Designing a minibinder for an AsnC family transcriptional regulator

The target is an AsnC family transcriptional regulator from Alphaproteobacteria.

Target sequence: MTATLDTIDVRILEALQEDAGRSVADIAEIVGLTPSPCWRRIRRLETEGIIKRRSVQLDRRAIGLMFTAYLEVKIQPARKANYEKFESAIQSFKEVTEAATMTGPYDYLLKVVTPDIDSYNDFMYEKMIPLDVVGDFRTSVQIRNVKEGRGLPLNHIED

Starting binder sequence: HKDREKRLRRFFDEALKVIRKALKEVEKGDGKGDDDKDEIIFRRFLQFLRNEFRFFRRSISDSEEYLEIFEEMLRSMLRYLAKALRRRRRR

Predicted starting complex, target first:
């Protein structure tokens, strides 16, 4: 729980997560402020690093990225240097849009986005398979996107 | 969907036979040995395909969406396997 966020701050953040392009005047109206105090709160949230940066979300279909897979990766042998080598290598792979370490039988879960299945196999052959620190891969293909995220939940802050 | 599902399982089984045969040929050492970087990558790619085909085969569902995706995966992997085998023969 952060002691620096109040109810009005949370409502501002919710409004921005719904539509980052909202004007200060629109946000002020939503949260019940005049524009000047609203602007000052937004600026403070940016200065404190709570709002890290603003970005756009792209429609993957519109830009031709029609294939998404979740790739589980097992490192072998299980040595610190091999984990570091893997993590360093994937930083440069544009196809890997997210990566996390995981509990369970595999060490990493990667989100891989490519134009099509053939491009995914090219990515595996050209970039992932040559990584000799990897002992096993498992691909799960995304069939359908079921929920679009609206940002991070904020309801825990008001308690 | 059961008939389509059974045919798809059979196609994966046939693809696995092709992959296993190719792995035996690579492991017989087409004269290159383990130090050839391209041969090592090709062998690891065949192992990747074998493992993925086994996983997908067990994961086949009678849902129409799943069957369509699995057929696309099969066709793509077979095309890429054929391309990789042709590239290896040139060497």
């Amino acid at each position: 729980m952060t002691a620096t966020l109040d109810t009005i701050d949370v409502r501002i953040l919710e409004a921005l997560q719904e539509d980052a392009g909202r004007s200060v005047a629109d946000i002020a109206e939503i949260v019940g402020l005049t524009p000047s105090p609203c602007w000052r709160r937004i600026r403070r949230l940016e200065t404190e690093g709570i709002i890290k940066r603003r970005s756009v979300q792209l429609d993957r279909r519109a830009i031709g990225l029609m294939f998404t897979a979740y790739l589980e990766v097992k490192i072998q042998p299980a040595r610190k240097a091999n984990y570091e080598k893997f993590e360093s290598a994937i930083q440069s792979f544009k196809e890997v849009t997210e990566a996390a370490t995981m509990t369970g039988p595999y060490d990493y879960l990667l989100k891989v986005v490519t134009p099509d299945i053939d491009s995914y196999n090219d990515f595996m052959y050209e970039k992932m398979i040559p990584l000799d620190v990897v002992g096993d891969f498992r691909t799960s293909v995304q069939i359908r996107n079921v929920k679009e995220g609206r940002g991070l939940p904020l309801n825990h802050i008001e308690d | 969907h059961k008939d389509r599902e059974k045919r798809l399982r059979r196609f994966f089984d046939e693809a696995l036979k092709v992959i296993r045969k190719a792995l035996k040929e690579v492991e017989k050492g087409d004269g290159k040995g383990d130090d050839d970087k391209d041969e090592i990558i090709f062998r690891r790619f065949l192992q990747f395909l074998r493992n993925e085909f086994r996983f997908f085969r067990r994961s086949i569902s009678d849902s129409e969406e799943y069957l369509e995706i699995f057929e696309e995966m099969l066709r793509s992997m077979l095309r890429y396997l054929a391309k990789a085998l042709r590239r290896r023969r040139r060497r």

Every structure and binding effect here is a computational prediction, and none is measured.

Problem: Binder I69, on helix 3, packs against target V141 and I143. With I to L at position 69, is the binder predicted to become less sticky toward the target?

Solution: No, it is predicted to be about equally sticky, so the starting design remains the baseline. Leucine keeps the same partners, suggesting that this hydrophobic patch tolerates either branching pattern.

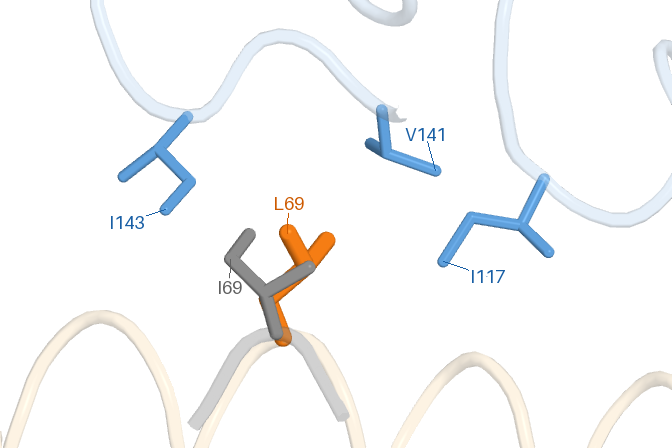
I to L at position 69 near target I117, V141 and I143, with the old side chain gray, the new one orange and target residues blue. Dashes in these pictures mark polar contacts in a single prediction; the discussion ignores those that don't recur across predictions.

Problem: Binder F42, on helix 2, has no consistent target contact. Is there any predicted binding benefit from F to E at position 42?

Solution: No predicted benefit, no harm, and the baseline stays. Glutamate only grazes target Y125, so this position is probably peripheral. Binder R44 also gives up backbone hydrogen bonds to target L131 and V134 and settles against D132, at no apparent net cost.

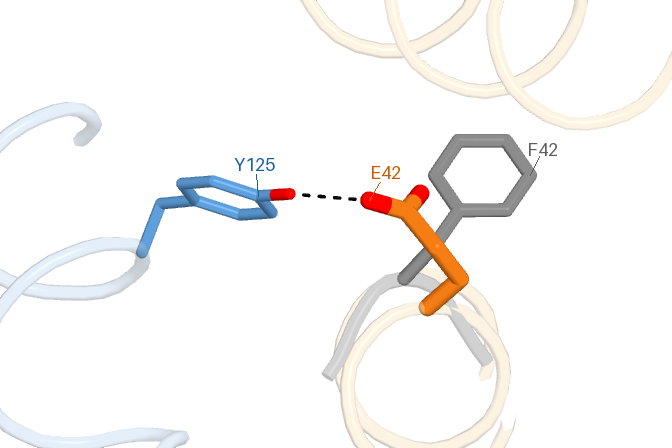
F to E at position 42, beside target Y125.

Problem: Binder R44, on helix 2, hydrogen-bonds to the backbone of target I129, L131 and V134. Does R to H at position 44 hurt predicted binding?

Solution: Yes, it hurts predicted binding, and the mutation is dropped. Histidine merely brushes target I129. A short, rigid ring may suit this loop less well than a flexible polar side chain.

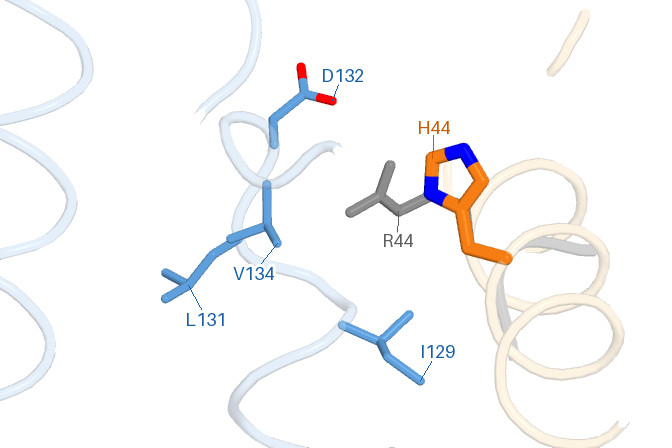
R to H at position 44, with target I129, L131, D132 and V134.

Problem: Binder F45 rests on target Y125, F48 lies against target M124, I129 and F137, and E72 grazes target I117. Sort the design with F to W at position 45, F to Y at position 48 and E to R at position 72 into a predicted bin: stronger binder, weaker binder, or no change.

Solution: Stronger binder, by prediction, and it becomes the baseline. On helix 2, W45 spreads across target M124, Y125 and I129, while Y48 keeps the old packing and adds a hydrogen bond to target T139. On helix 3, R72 packs against target I117. Broader coverage and the new hydroxyl plausibly help, but no mutation can be credited alone.

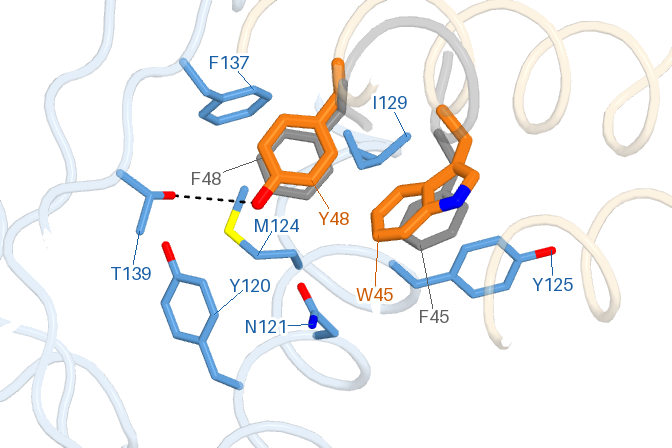
F to Y at position 48 and F to W at position 45, with target residues including M124, Y125, I129, F137 and T139.

Problem: Binder F55 packs against target R138, I69 against target V141 and I143, and A84 against target Y125. Indicate whether combining F to S at position 55, I to F at position 69 and A to I at position 84 raises, lowers, or preserves predicted binding.

Solution: It lowers predicted binding, so the baseline stands. F69 keeps its partners, but S55 and I84 have no lasting target contact, and binder N51 loses its hydrogen bond to target D136. Removing the ring that covers R138 is one possible cause.

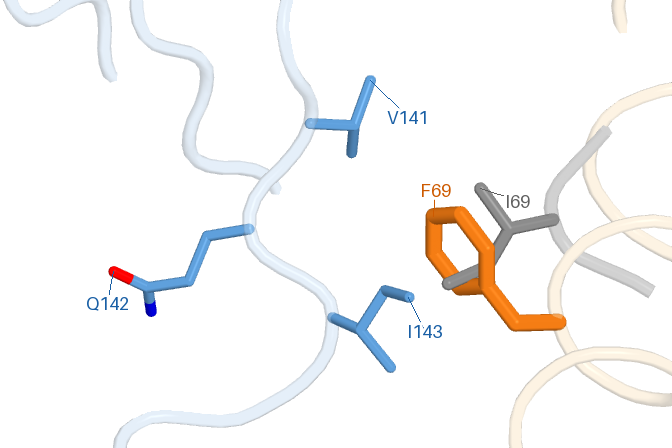
I to F at position 69, with target V141, Q142 and I143.

Problem: Binder I41 and W45 both touch target Y125, W45 and Y48 share target M124 and I129, and Y48 reaches target F137 and T139. Tag the prediction for I to N at position 41, W to H at position 45 and Y to L at position 48: better, worse, or tie.

Solution: Far worse in the prediction, and it is discarded. N41 falls out of contact, neither H45 nor L48 reaches target M124, and the hydrogen bond from position 48 to T139 disappears. Smaller or more polar residues probably leave this hydrophobic surface poorly covered.

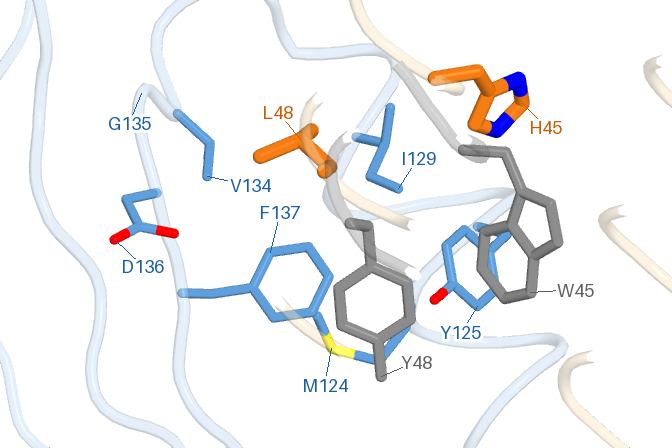
Y to L at position 48 and W to H at position 45, with target residues including M124, Y125, I129 and F137.

Problem: Binder R44 bonds to the target backbone around L131, and Y66 rests on target I143. Binder Y80 bonds to the backbone of target D118 and packs against N121, D122 and Y125. With R to Q at position 44, Y to F at position 66 and Y to V at position 80, is the binder predicted to become less sticky?

Solution: No, about equally sticky in the prediction, leaving the baseline unchanged. Q44 only skims the loop, F66 still covers I143, and V80 retains N121 and Y125. Binder R79 gains a salt bridge to target D122 and closer contact with D118, which may offset the losses. Arginine at 44 is apparently not indispensable.

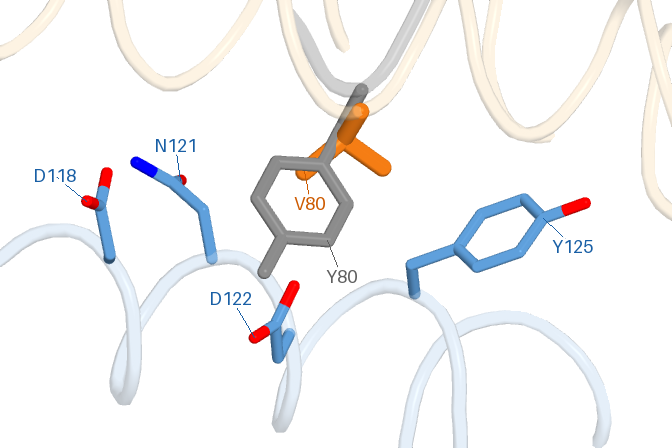
Y to V at position 80, with target D118, N121, D122 and Y125.

Problem: Binder R44 holds the target loop, M73 nestles against target F67, I117, Y120 and V141, and M77 grazes target N121. Is there any predicted benefit from R to L at position 44, M to H at position 73 and M to N at position 77?

Solution: None. The set is a large predicted liability and is dropped. No reliable binding arrangement emerges, so contacts cannot explain the result. Leucine's side chain cannot hydrogen-bond, and histidine brings polarity to a greasy patch, either of which might matter.

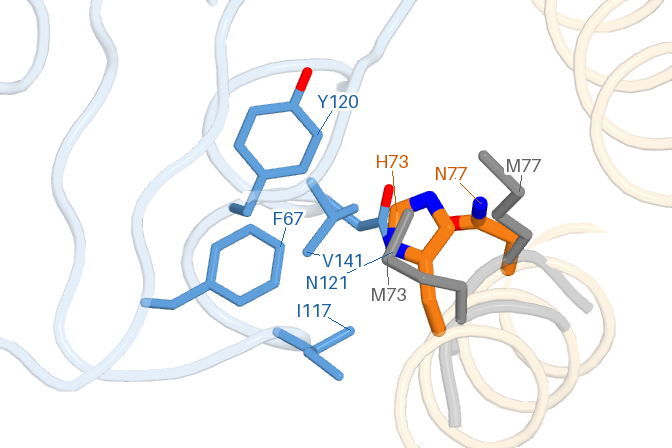
M to H at position 73 and M to N at position 77, overlaid on the baseline pose with target F67, I117, Y120, N121 and V141.

Problem: Binder R44 bonds to the target loop, M77 lightly touches target N121, and R79 forms a salt bridge with target D118. Does combining R to V at position 44, M to Y at position 77 and R to N at position 79 hurt predicted binding?

Solution: Yes, it hurts predicted binding badly, and the baseline stays. The binder's placement is too uncertain to read contacts from. Losing both arginines may weaken its attraction to this acidic region, though a bulky Y77 could also interfere.

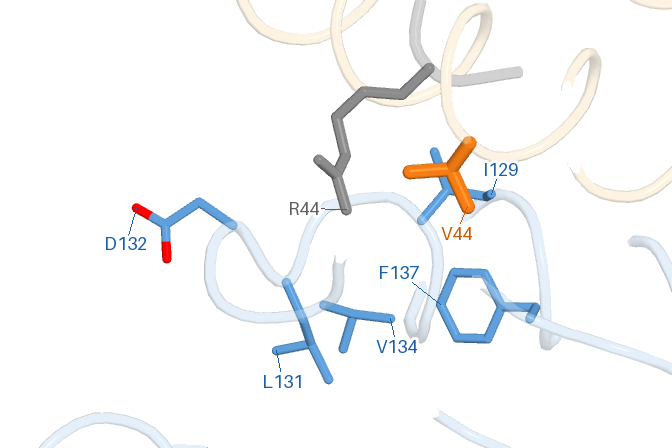
R to V at position 44, overlaid on the baseline pose with target I129, L131, D132, V134 and F137.

Problem: Binder Y80, on helix 3, lies along the target helix at D118, N121, D122 and Y125. Which predicted bin fits Y to K at position 80: stronger binder, weaker binder, or no change?

Solution: A predicted stronger binder, and the new baseline. Lysine forms a salt bridge with target D122 while still packing against Y125. Its positive tip probably suits the acidic surface, and its carbon chain can lie against the ring. Elsewhere, binder R44 gains contact with target D132, and binder W45 leaves target M124.

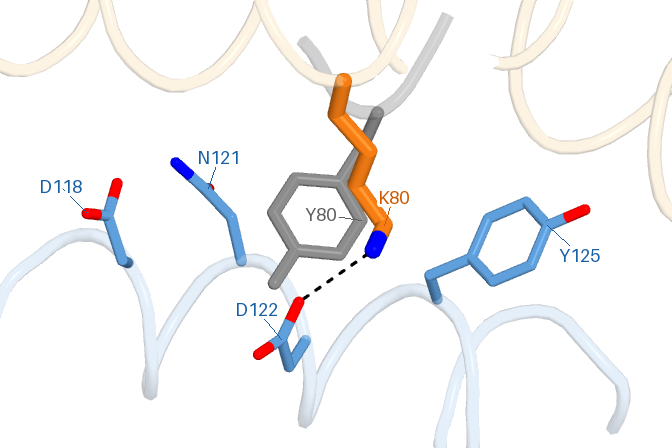
Y to K at position 80, with target D118, N121, D122 and Y125.

Problem: Binder M73, on helix 3, contacts target F67, I117, Y120 and V141. Does M to R at position 73 raise, lower, or preserve predicted binding?

Solution: It lowers predicted binding, so methionine stays. Arginine keeps target I117 but abandons the others for T139, and binder E52 loses a hydrogen bond to that threonine. A charged group is probably a poor match for this hydrophobic patch.

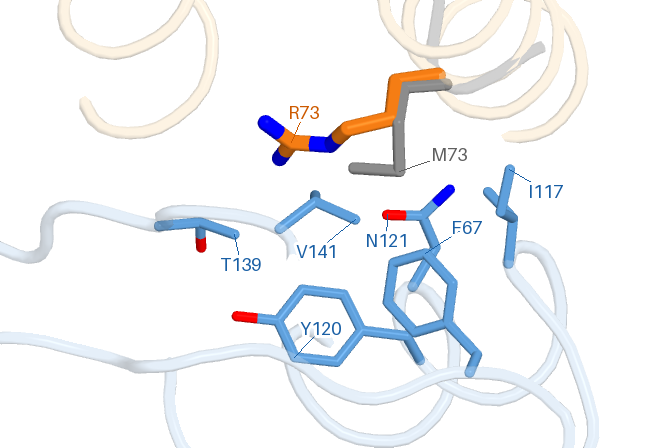
M to R at position 73, with target F67, I117, Y120, N121, T139 and V141.

Problem: Binder E52, on helix 2, packs against target R138 and T139 and hydrogen-bonds to both the backbone and side chain of T139. Tag the prediction for E to D at position 52: better, worse, or tie.

Solution: Worse, as predicted binding falls, and the baseline is kept. Aspartate retains the T139 bonds but no longer touches R138. Its shorter reach may make those bonds less comfortable, although the contacts do not settle the cause.

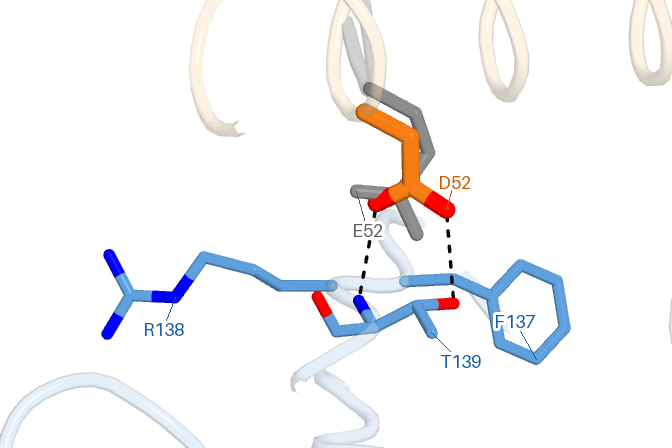
E to D at position 52, with target F137, R138 and T139.

Problem: Binder I41 packs against target Y125 and P130, R44 holds the loop around target D132, and K80 pairs with target D122. With I to M at position 41, R to Y at position 44 and K to R at position 80, is the binder predicted to become less sticky?

Solution: Yes, far less sticky by prediction, and the design is set aside. R80 keeps the salt bridge, but M41 moves onto target N121, M124, Y125 and I129. Y44 leaves the loop for target M124, F137 and T139, the baseline partners of binder Y48. This suggests that helix 2 slips into a less favorable position.

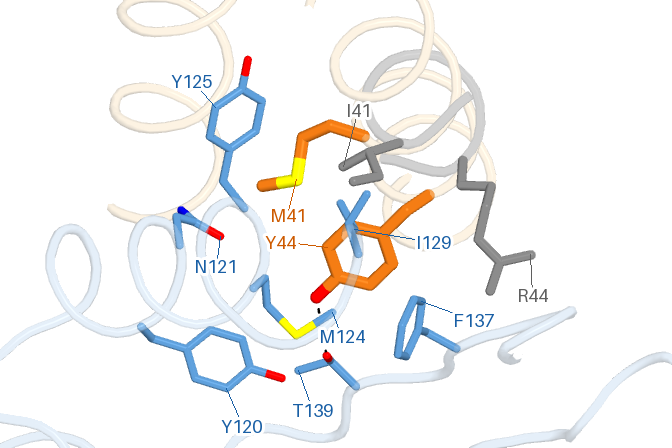
R to Y at position 44 and I to M at position 41, with the old binder overlaid on the new pose near target M124, Y125, I129, F137 and T139.

Problem: Binder R44 bonds to the target loop, Y66 covers target I143, and S76 hydrogen-bonds to target D118 and N121. Is any binding benefit expected from R to P at position 44, Y to H at position 66 and S to E at position 76?

Solution: None. It is a severe predicted liability, and the baseline holds. With no trustworthy complex to inspect, only chemistry offers clues: proline may disrupt helix 2, and glutamate may be repelled by target D118.

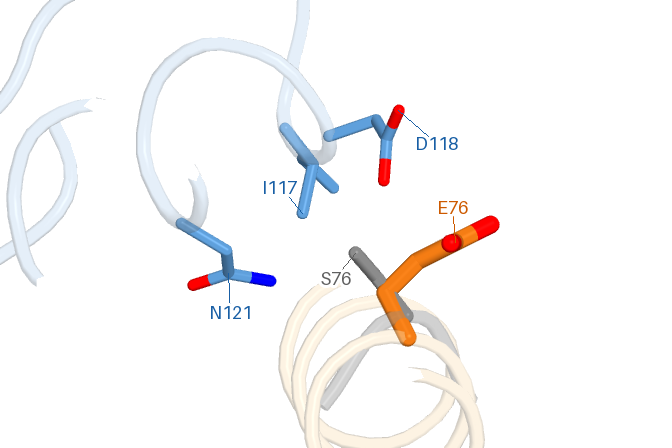
S to E at position 76, with target I117, D118 and N121.

Problem: Binder R44 grips the target loop, E65 touches target I143 and forms a salt bridge with R144, and R79 pairs with target D118. Does combining R to I at position 44, E to A at position 65 and R to K at position 79 hurt predicted binding?

Solution: Yes, it greatly hurts predicted binding, and nothing is carried forward. The modelled placement is unreliable, leaving the cause open. Lysine preserves the charge at 79, so the polar groups lost at 44 and 65 are likelier suspects.

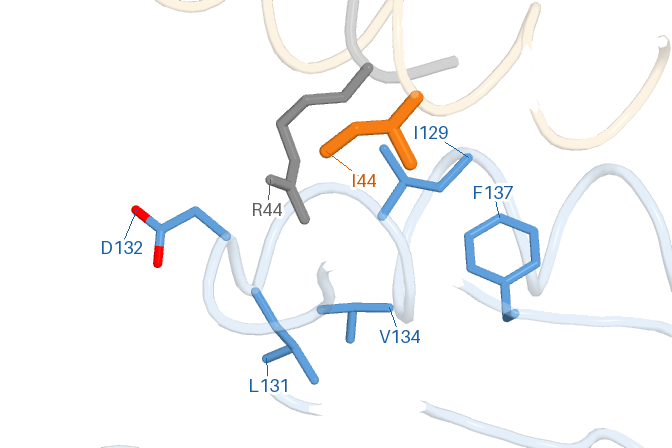
R to I at position 44, with target I129, L131, D132, V134 and F137.

Problem: Binder W45 covers target Y125 and I129, E52 meets target R138 and T139, and A84 now has no consistent target contact. Sort W to Y at position 45, E to Q at position 52 and A to E at position 84 into a predicted bin: stronger binder, weaker binder, or no change.

Solution: Stronger binder in the prediction, so it becomes the baseline. Y45 keeps the same partners, and E84, on helix 3, reaches target Y125. Q52 retains its packing and backbone bond at T139 but loses the side-chain bond and the R138 contact. Like D52, it misses R138, so length may matter more here than that contact. The gain comes despite binder R58 approaching the like-charged R138, and cannot be assigned to one mutation.

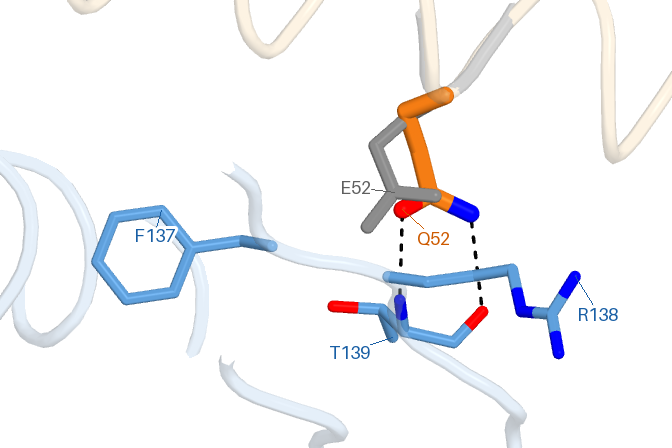
E to Q at position 52, with target F137, R138 and T139.

This baseline is the best design overall, with a confidently modelled interface and far better predicted binding than the start. It carries Y45, Y48, Q52, R72, K80 and E84.

Final binder sequence: HKDREKRLRRFFDEALKVIRKALKEVEKGDGKGDDDKDEIIFRRYLQYLRNQFRFFRRSISDSEEYLEIFERMLRSMLRKLAKELRRRRRR

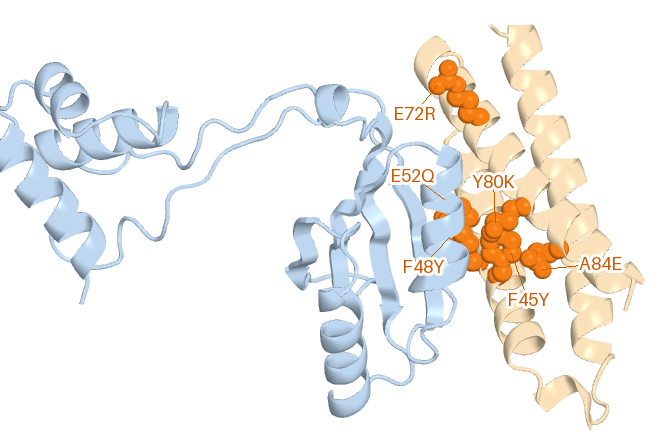
The final complex, with the target pale blue, the binder pale orange and side chains that differ from the start as orange spheres.

The predictions favor a hydrophobic center with polar partners around it. On binder helix 2, that means I41 and large aromatics at 45 and 48 over target M124, Y125, I129 and F137, with the Y48 hydroxyl reaching T139. They also favor a ring at 55 against target R138 and a glutamine-length polar residue at 52 for the T139 backbone. Position 44 does best with a flexible polar residue: arginine is retained, and glutamine is tolerated alongside other mutations.

On binder helix 3, the predictions favor methionine at 73 against target F67, I117 and V141, isoleucine or leucine at 69, and an aromatic at 66 over target I143. Binder S76, R79 and especially K80 suit the acidic patch at target D118 and D122, while binder E65 pairs with target R144.

The clearest predicted liabilities are histidine at 44, aspartate at 52 and arginine at 73. Hydrophobic residues or proline at 44, an acid at 76, and less hydrophobic bulk at 41, 45, 48 or 55 also look best avoided, though that evidence comes only from combined mutations.